# Fitting a helical minibinder to a bacterial DUF6985 protein

The binder covers a patch of strands and loops on a bacterial DUF6985 domain-containing protein and reaches a helix at its edge. This surface mixes acidic and basic side chains with nonpolar spots and exposed backbone.

Target sequence: MTTIVVSYFDGAEVELDEEPDPDAPESAAALASFLALTEADRLLDTRHVFAFYKDYYEEAGKPEWLDAEMGVPQSPADIWDHVTPGPVTVKKGRKEDENWYVVMQAECGWDVERGLMMVWRNGATLTKVGGYNGHLTNVNAYADPALEAVVYKARNPEYTTRIAE

Starting binder, 74 residues: MRRERRRRLRERYRYFIRRMSRQLRALERIYREIKASDDYDEDEKEEIEDSYEERKRYYERIIRKYRKLLREER

Computed backbone of the complex, before any changes:
């Protein structure tokens, strides 16, 4: 079992599911780029994860048990207190997608059943946040090319987030 | 009050264990049906298998987590 130290999550140690493919140097490069991300990069990504929480919270009917377990976040950045990093895998995009993706199977305090899937394109850019659905991109998950820049695809469109332009 | 909070906490842990176990069994059943089917090509089955394995690992991890927490709260 291999573990890695993730500076994006303040030095947390998580399992790396597979060593990078030695015949695909892009895999190792994506992992290296991910390991170079820092807490500052995570804080810049806060709005995506916070949007997932808000969308879930409203869809679930603002459940009292969640308020009792998590409290009400006083700022968006407080949401990270309720995220637990998890195992990491590096995967190549499907078919004509030449990108490599770093995928983390994290946990969150709100959607325990679906968890928190986070995906960094080429290890550098957070491009997908949401409940675990088995797809590397929102384009594939929803069969919709218009979602290329969407990071969290919300049920309430107000909470949909995008890569900053 | 502390005893009642601990009881409610243990009940929540049991609920998550049962819920995740049910979801895992349903996932395994659906996957077996898909693998046995002739309605899916090789690429489709590979995509489905990747999704299945990832979701299975998550459910198993959560079940282990809450079983551990339940033992610690006894």
């Amino acid at each position: 079992m291999t573990t890695i130290v993730v500076s994006y999550f303040d030095g947390a140690e998580v399992e790396l599911d597979e060593e990078p493919d030695p015949d695909a140097p892009e895999s190792a490069a994506a992992l290296a780029s991910f390991l170079a991300l820092t807490e500052a990069d995570r804080l810049l990504d806060t709005r995506h994860v916070f949007a997932f929480y808000k969308d879930y919270y409203e869809e679930a009917g603002k459940p009292e048990w969640l308020d009792a377990e998590m409290g009400v976040p006083q700022s968006p950045a407080d949401i990270w207190d309720h995220v637990t990093p998890g195992p990491v895998t590096v995967k190549k995009g499907r078919k004509e997608d030449e990108n490599w993706y770093v995928v983390m199977q994290a946990e969150c305090g709100w959607d325990v059943e679906r968890g928190l899937m986070m995906v960094w394109r080429n290890g550098a850019t957070l491009t997908k946040v949401g409940g675990y659905n088995g797809h590397l991109t929102n384009v594939n998950a929803y069969a919709d090319p218009a979602l290329e820049a969407v990071v969290y695809k919300a049920r309430n469109p107000e909470y949909t987030t995008r890569i900053a332009e | 009050m502390r005893r009642e909070r601990r009881r409610r906490l243990r009940e929540r842990y049991r609920y998550f264990i049962r819920r995740m176990s049910r979801q895992l069994r349903a996932l395994e059943r659906i996957y077996r049906e898909i693998k046995a089917s002739d309605d899916y090509d090789e690429d489709e089955k590979e995509e489905i298998e990747d999704s299945y394995e990832e979701r299975k690992r998550y459910y198993e991890r959560i079940i282990r987590k809450y079983r551990k927490l339940l033992r610690e709260e006894r």

The binder's first helix runs along the target loop carrying V112 and E113. Its second helix crosses the target's strand residues K91, Q105 and E107 and meets the loop around target Y132. From here on, target residues are labelled as such, and all others belong to the binder.

Nothing here is measured: the structures are predicted, and each change's effect is deduced from how a model rates the interface. Each round modifies the parent sequence, the best design so far, and a variant is carried forward only if it ranks higher.

## The acidic residues and their surroundings

Round 1 makes Q23->M/R61->K, and computed binding goes down sharply. In the parent sequence, Q23 on the first helix hydrogen-bonds to target E113. R61, on the second, rests against target P87, hydrogen-bonds to target Q105 and forms a salt bridge with target E107. Methionine lacks glutamine's amide, and lysine offers fewer hydrogen bonds than arginine. Either loss could matter, but the variant cannot be placed reliably.

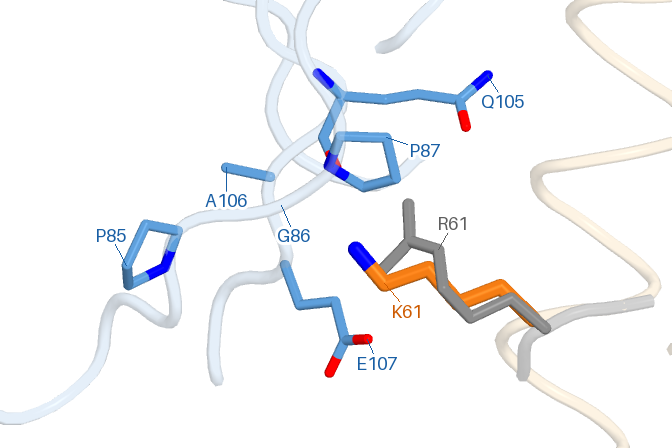
R61->K is overlaid on the parent's pose near target P87, Q105 and E107, with the old side chain gray, the new one orange and target residues blue. These views use one predicted model apiece and draw its polar contacts as dashes; the text follows the consensus of the predictions, so the two can differ.

Round 2 tries F16->L/R61->Y and ranks about level with the parent sequence, which stays. L16 only grazes target V112, where F16 sits snugly. Y61 keeps the contact with target P87 but gives up arginine's polar bonds. Elsewhere, a few contacts disappear while D43 and E46 gain salt bridges to target K95 and R94, so gains and losses may cancel.

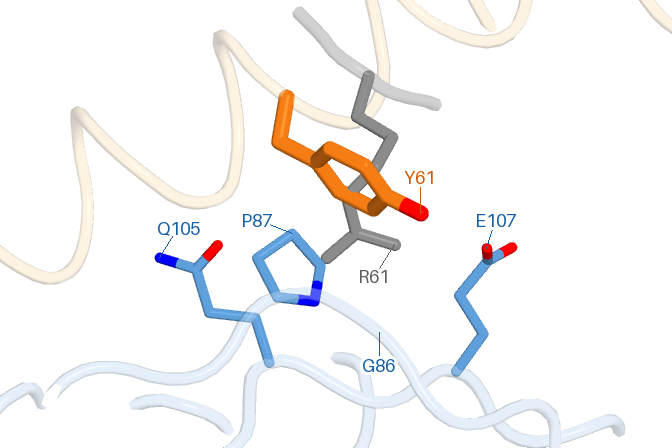
R61->Y is shown beside target P87, Q105 and E107.

With R19->K/Y66->I, round 3 comes out far behind in the prediction. R19 lies against target E113 and pairs with its charge, while Y66 on the second helix covers target V112. Both replacements have less reach, a possible cause, though there is no trustworthy pose to check it against.

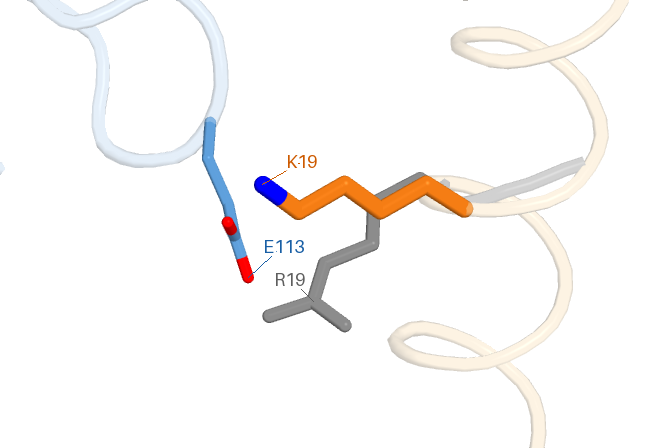
R19->K is overlaid on the parent's pose next to target E113.

Round 4, R12->E/I62->K, ranks lower. R12 touches target W65 and forms a salt bridge with target E69, and I62 leans on target E107. A glutamate at position 12 might repel target E69, and lysine might pack less well than isoleucine. The variant's placement is too uncertain to tell.

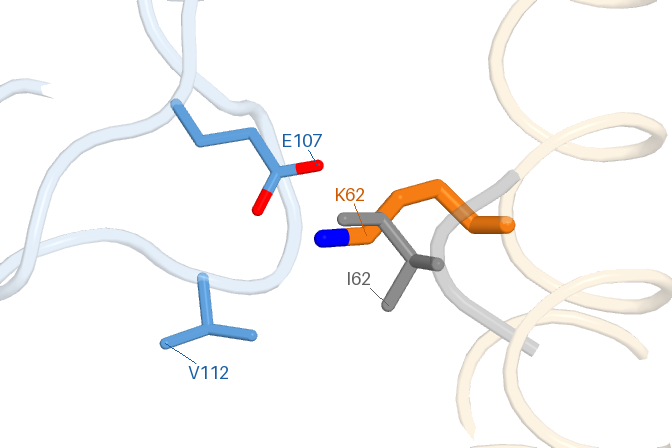
I62->K appears with target E107 and V112.

## The aromatic seat and the rim

Round 5 introduces E47->Y/Y58->W, and computed binding goes up. Both sit on the second helix, where Y47 lies against target R94 just as the glutamate does. Y58 contacts target Q105, R114 and G115 and hydrogen-bonds to the backbone of target V112 and G115. W58 instead spans target A106, E107, R114 and G115 and bonds to the backbone of target E113.

Glycine leaves room for a ring to approach the backbone, so the broader indole plausibly fills this seat better while still donating a hydrogen bond. Its contribution cannot be separated from that of Y47. Both changes enter the parent sequence.

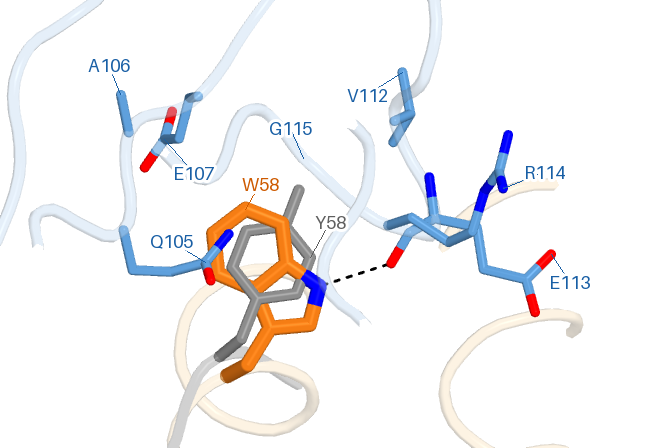
Y58->W is shown among target A106, E107, E113, R114 and G115.

In round 6, R5->M/R12->N is inferior by the score. Near the start of the first helix, R5 only brushes target A68, and M5 finds no lasting contact. R12 rests on target W65, which the shorter N12 hardly reaches. Weaker packing at this rim may explain the drop.

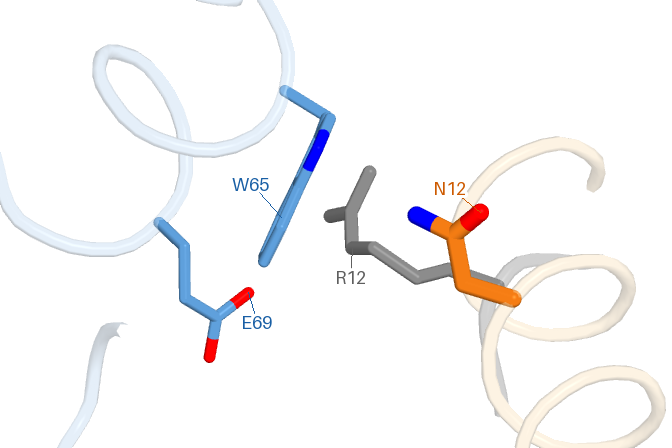
R12->N appears beside target W65 and E69.

## Across the strands and the adjoining loop

Round 7 makes the single change R61->V, and the design ranks far lower. Arginine spans target P87, the backbone of target Q105 and the charge of target E107. With valine, the model finds no dependable arrangement. A short, branched side chain probably cannot bridge this gap, and valine is also a weaker helix former.

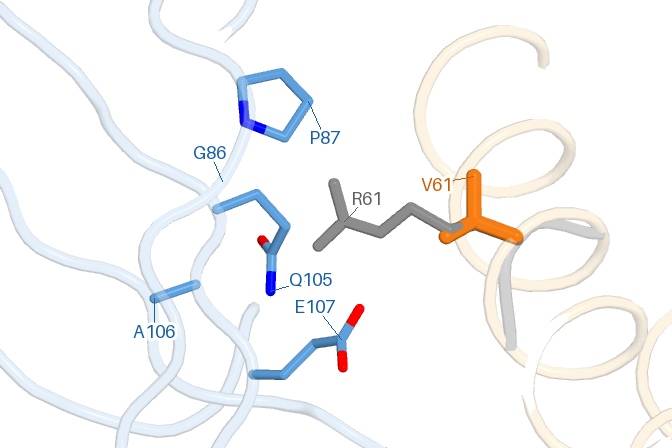
R61->V is overlaid on the parent's pose near target P87, Q105 and E107.

Round 8 pairs S51->L/R61->F, and computed binding falls steeply. On the second helix, S51 skims target Y132, whereas L51 settles against target G134. F61 touches target E107 but loses the salt bridge and the contacts with target P87 and Q105. I62 also leaves target E107. New contacts, including those between Y47 and target H135, apparently do not compensate.

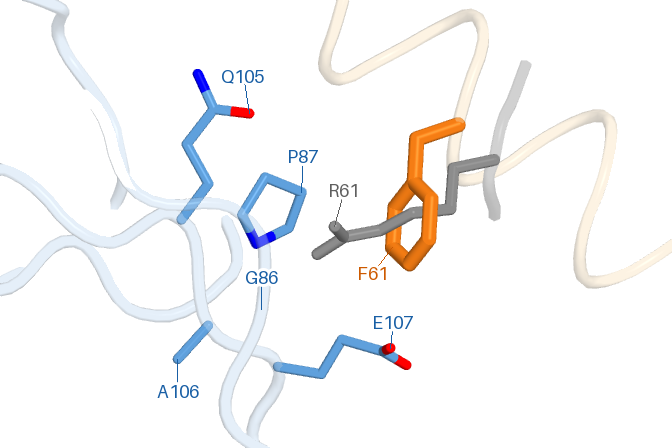
R61->F is shown with target P87, Q105 and E107.

F16->M/R19->M, in round 9, is far inferior by the score. In the parent sequence, F16 lies against target W65 and V112, and R19 pairs with target E113. The methionines remove a rigid ring and a positive charge together, and no convincing pose emerges to show which matters more.

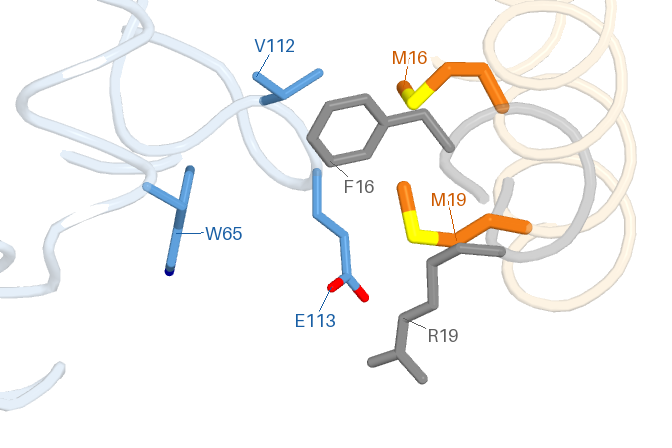
F16->M/R19->M appears with target W65, V112 and E113.

Round 10 tests K65->E alone, which comes out far behind in the prediction. K65, late in the second helix, forms a salt bridge with target E107. The variant has no settled position on the target, but the likely cause is that an attraction has become a repulsion between two acids.

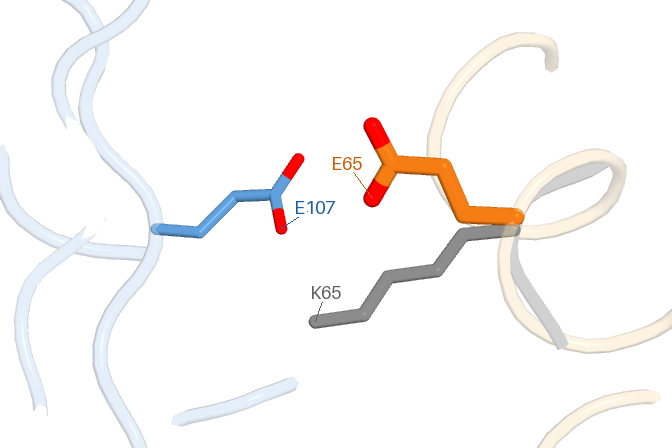
K65->E is overlaid on the parent's pose beside target E107.

Round 11 brings W58->F/Y66->M, and computed binding drops a long way. Phenylalanine is smaller than tryptophan and, unlike either tryptophan or tyrosine, has no side-chain donor for the target loop's backbone. Methionine removes the ring covering target V112. Both explanations are tentative, since the modelled complex is unreliable.

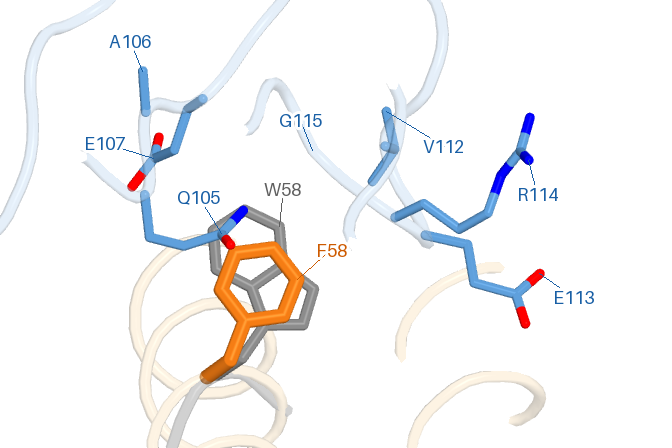
W58->F is overlaid on the parent's pose among target E107, E113, R114 and G115.

In round 12, Q23->H/R61->K ranks much lower. The changes replace the glutamine that bonds to target E113 and the arginine that engages target P87, Q105 and E107, and the new contacts cannot be read with confidence. As in round 1, lysine at 61 arrives with a change at 23, so neither can take the blame alone.

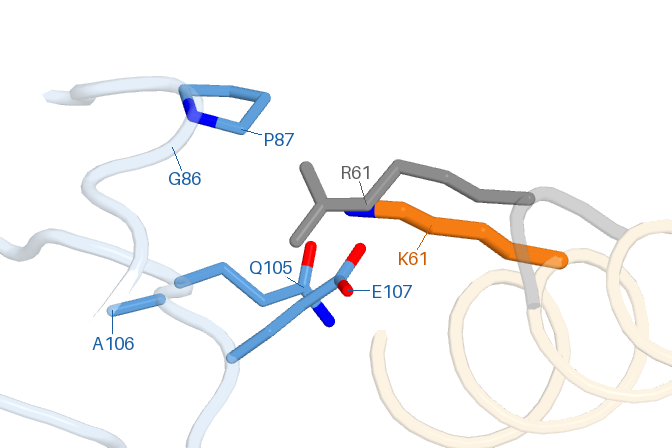
R61->K is shown near target P87, Q105 and E107.

Round 13, R12->W/M20->R, also falls far behind in the prediction. On the first helix, R12 contacts target W65 and M20 contacts target E113. An arginine at 20 could in principle pair with that acid, but it would also bring a positive charge near target R114. With the pose in doubt, the contacts do not settle the cause.

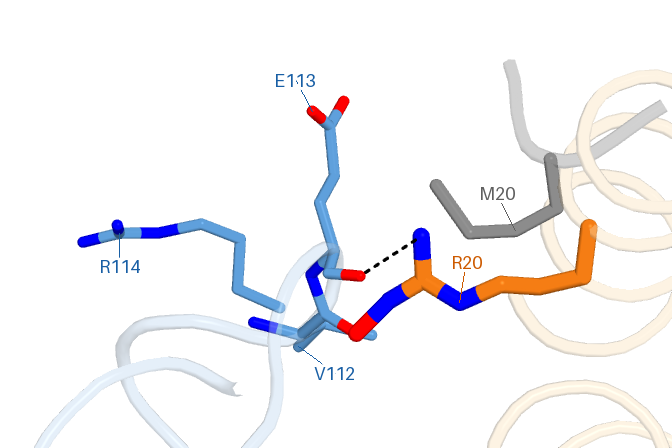
M20->R appears beside target V112, E113 and R114.

## The middle of the second helix

Round 14 makes S51->V/E54->M and comes out ahead in the prediction. V51 replaces serine's glancing touch on target Y132 with packing against target G134 and H135. E54 has a salt bridge to target K91 and a hydrogen bond to target Y132, whereas M54 nestles among target K91, V103, Y132 and G134.

This patch seems to reward nonpolar coverage, which even the carbon chain of a lysine can accept. The binder also shifts, leaving target W65 while D43 reaches target K95 and Y47 bonds to target H135, so the benefit may be spread out. Both changes join the parent sequence.

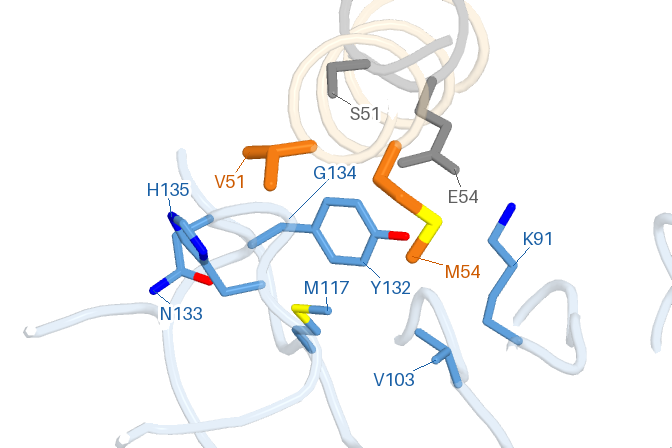
S51->V/E54->M is shown with target K91, V103, Y132, G134 and H135.

Round 15 tries R61->F by itself, and computed binding is essentially unchanged, so the parent sequence keeps arginine. F61 gives up the polar bonds but lies against both target P87 and E107, while M54 slips off target K91. Together with rounds 2 and 7, this suggests that a large side chain reaching target P87 can stand in for arginine. In round 8, with different residues at 51 and 54, the same ring misses that proline.

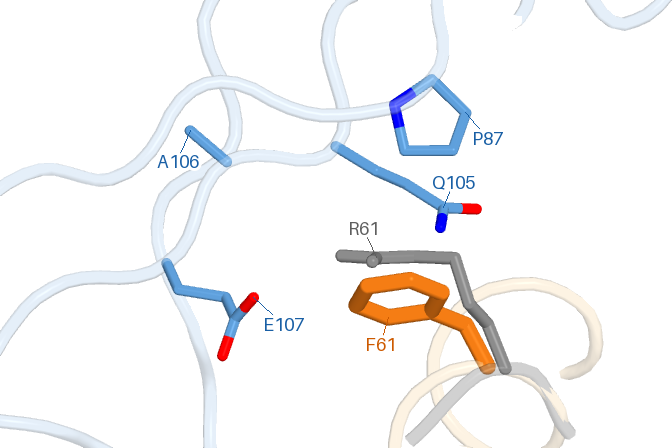
R61->F appears among target P87, Q105, A106 and E107.

## The loops facing the two helices

With F16->W, round 16 is superior by the score. The old and new rings both contact target V112 and E113, so no new partner explains the gain. The larger indole may simply cover the same stretch of loop more fully. W16 becomes part of the parent sequence.

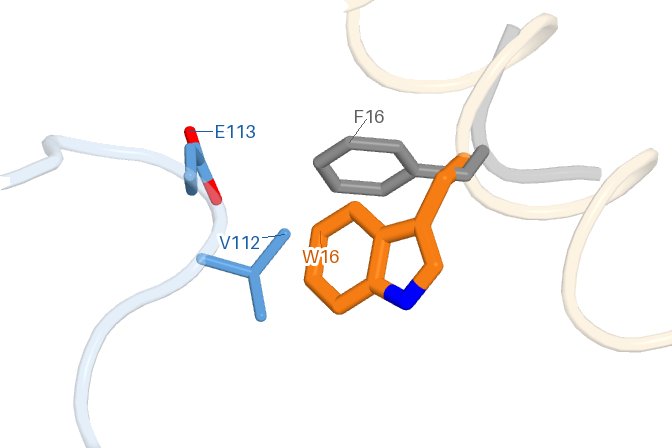
F16->W is shown against target V112 and E113.

Round 17 combines M20->F/R55->E and ranks far lower. F20 keeps methionine's contact with target E113 and adds target R114. On the second helix, E55 stays against target N133, as R55 does, and gains a salt bridge to target R114. These additions come in a different binding pose, which may fit less well overall.

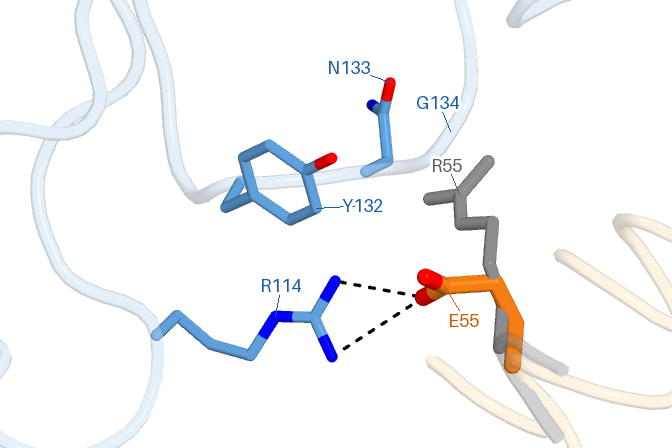
R55->E is shown near target R114 and N133, with the parent binder overlaid on the new pose.

In round 18, R55->E/R67->K sends computed binding sharply down. Neither residue at 67 holds a stable contact with the target. E55 again touches target N133 and pairs with target R114, and it also bonds to the backbone of target G134. The binder shifts, gaining contacts with target Y56, E64 and W65, while R19, M20 and Q23 each lose an interaction with target E113. E55 is common to both of these rounds, which suggests that its new salt bridge draws the binder out of a better position.

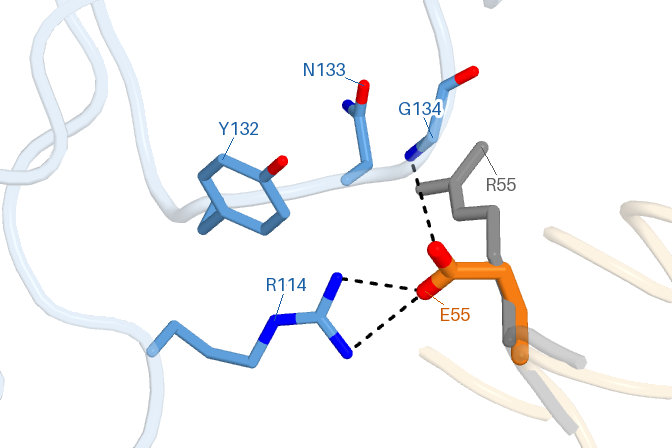
R55->E is shown near target R114, N133 and G134, with the parent binder overlaid on the new pose.

## The whole interface

The best design is the one from round 16. It carries F16->W/E47->Y/S51->V/E54->M/Y58->W, ranks far above the starting binder and has a confidently predicted interface.

Final sequence: MRRERRRRLRERYRYWIRRMSRQLRALERIYREIKASDDYDEDEKEYIEDVYEMRKRWYERIIRKYRKLLREER

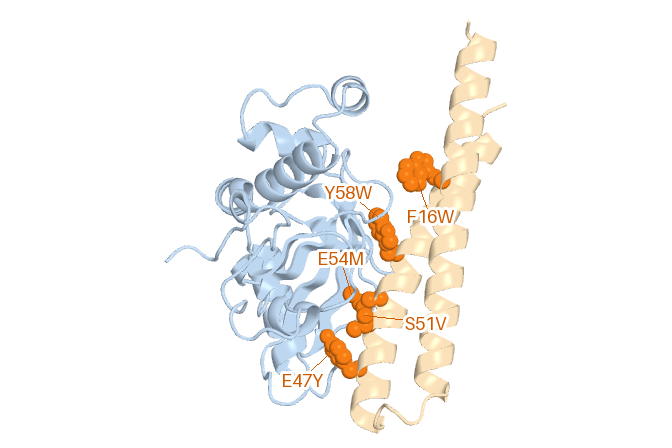
The final complex is shown with the target pale blue, the binder pale orange and the side chains that differ from the start as orange spheres.

The predictions favor large aromatic residues around the target loop from V112 to G115: tryptophan at 16 and, at 58, a ring that can also hydrogen-bond to the backbone. They favor moderately sized nonpolar residues at 51 and 54, against target V103, G134 and H135, with tyrosine at 47 alongside. Of these gains, only that of W16 is isolated by a single change.

Around that packing, the preferred designs keep R19, M20 and Q23 on target E113, Y66 on target V112, and I62 and a positive K65 at target E107. Position 61 appears to need reach, which arginine supplies and an aromatic ring can match in some settings. The predictions disfavor valine at 61, an acid at 65 and probably an acid at 55, where a new salt bridge comes with a displaced binder.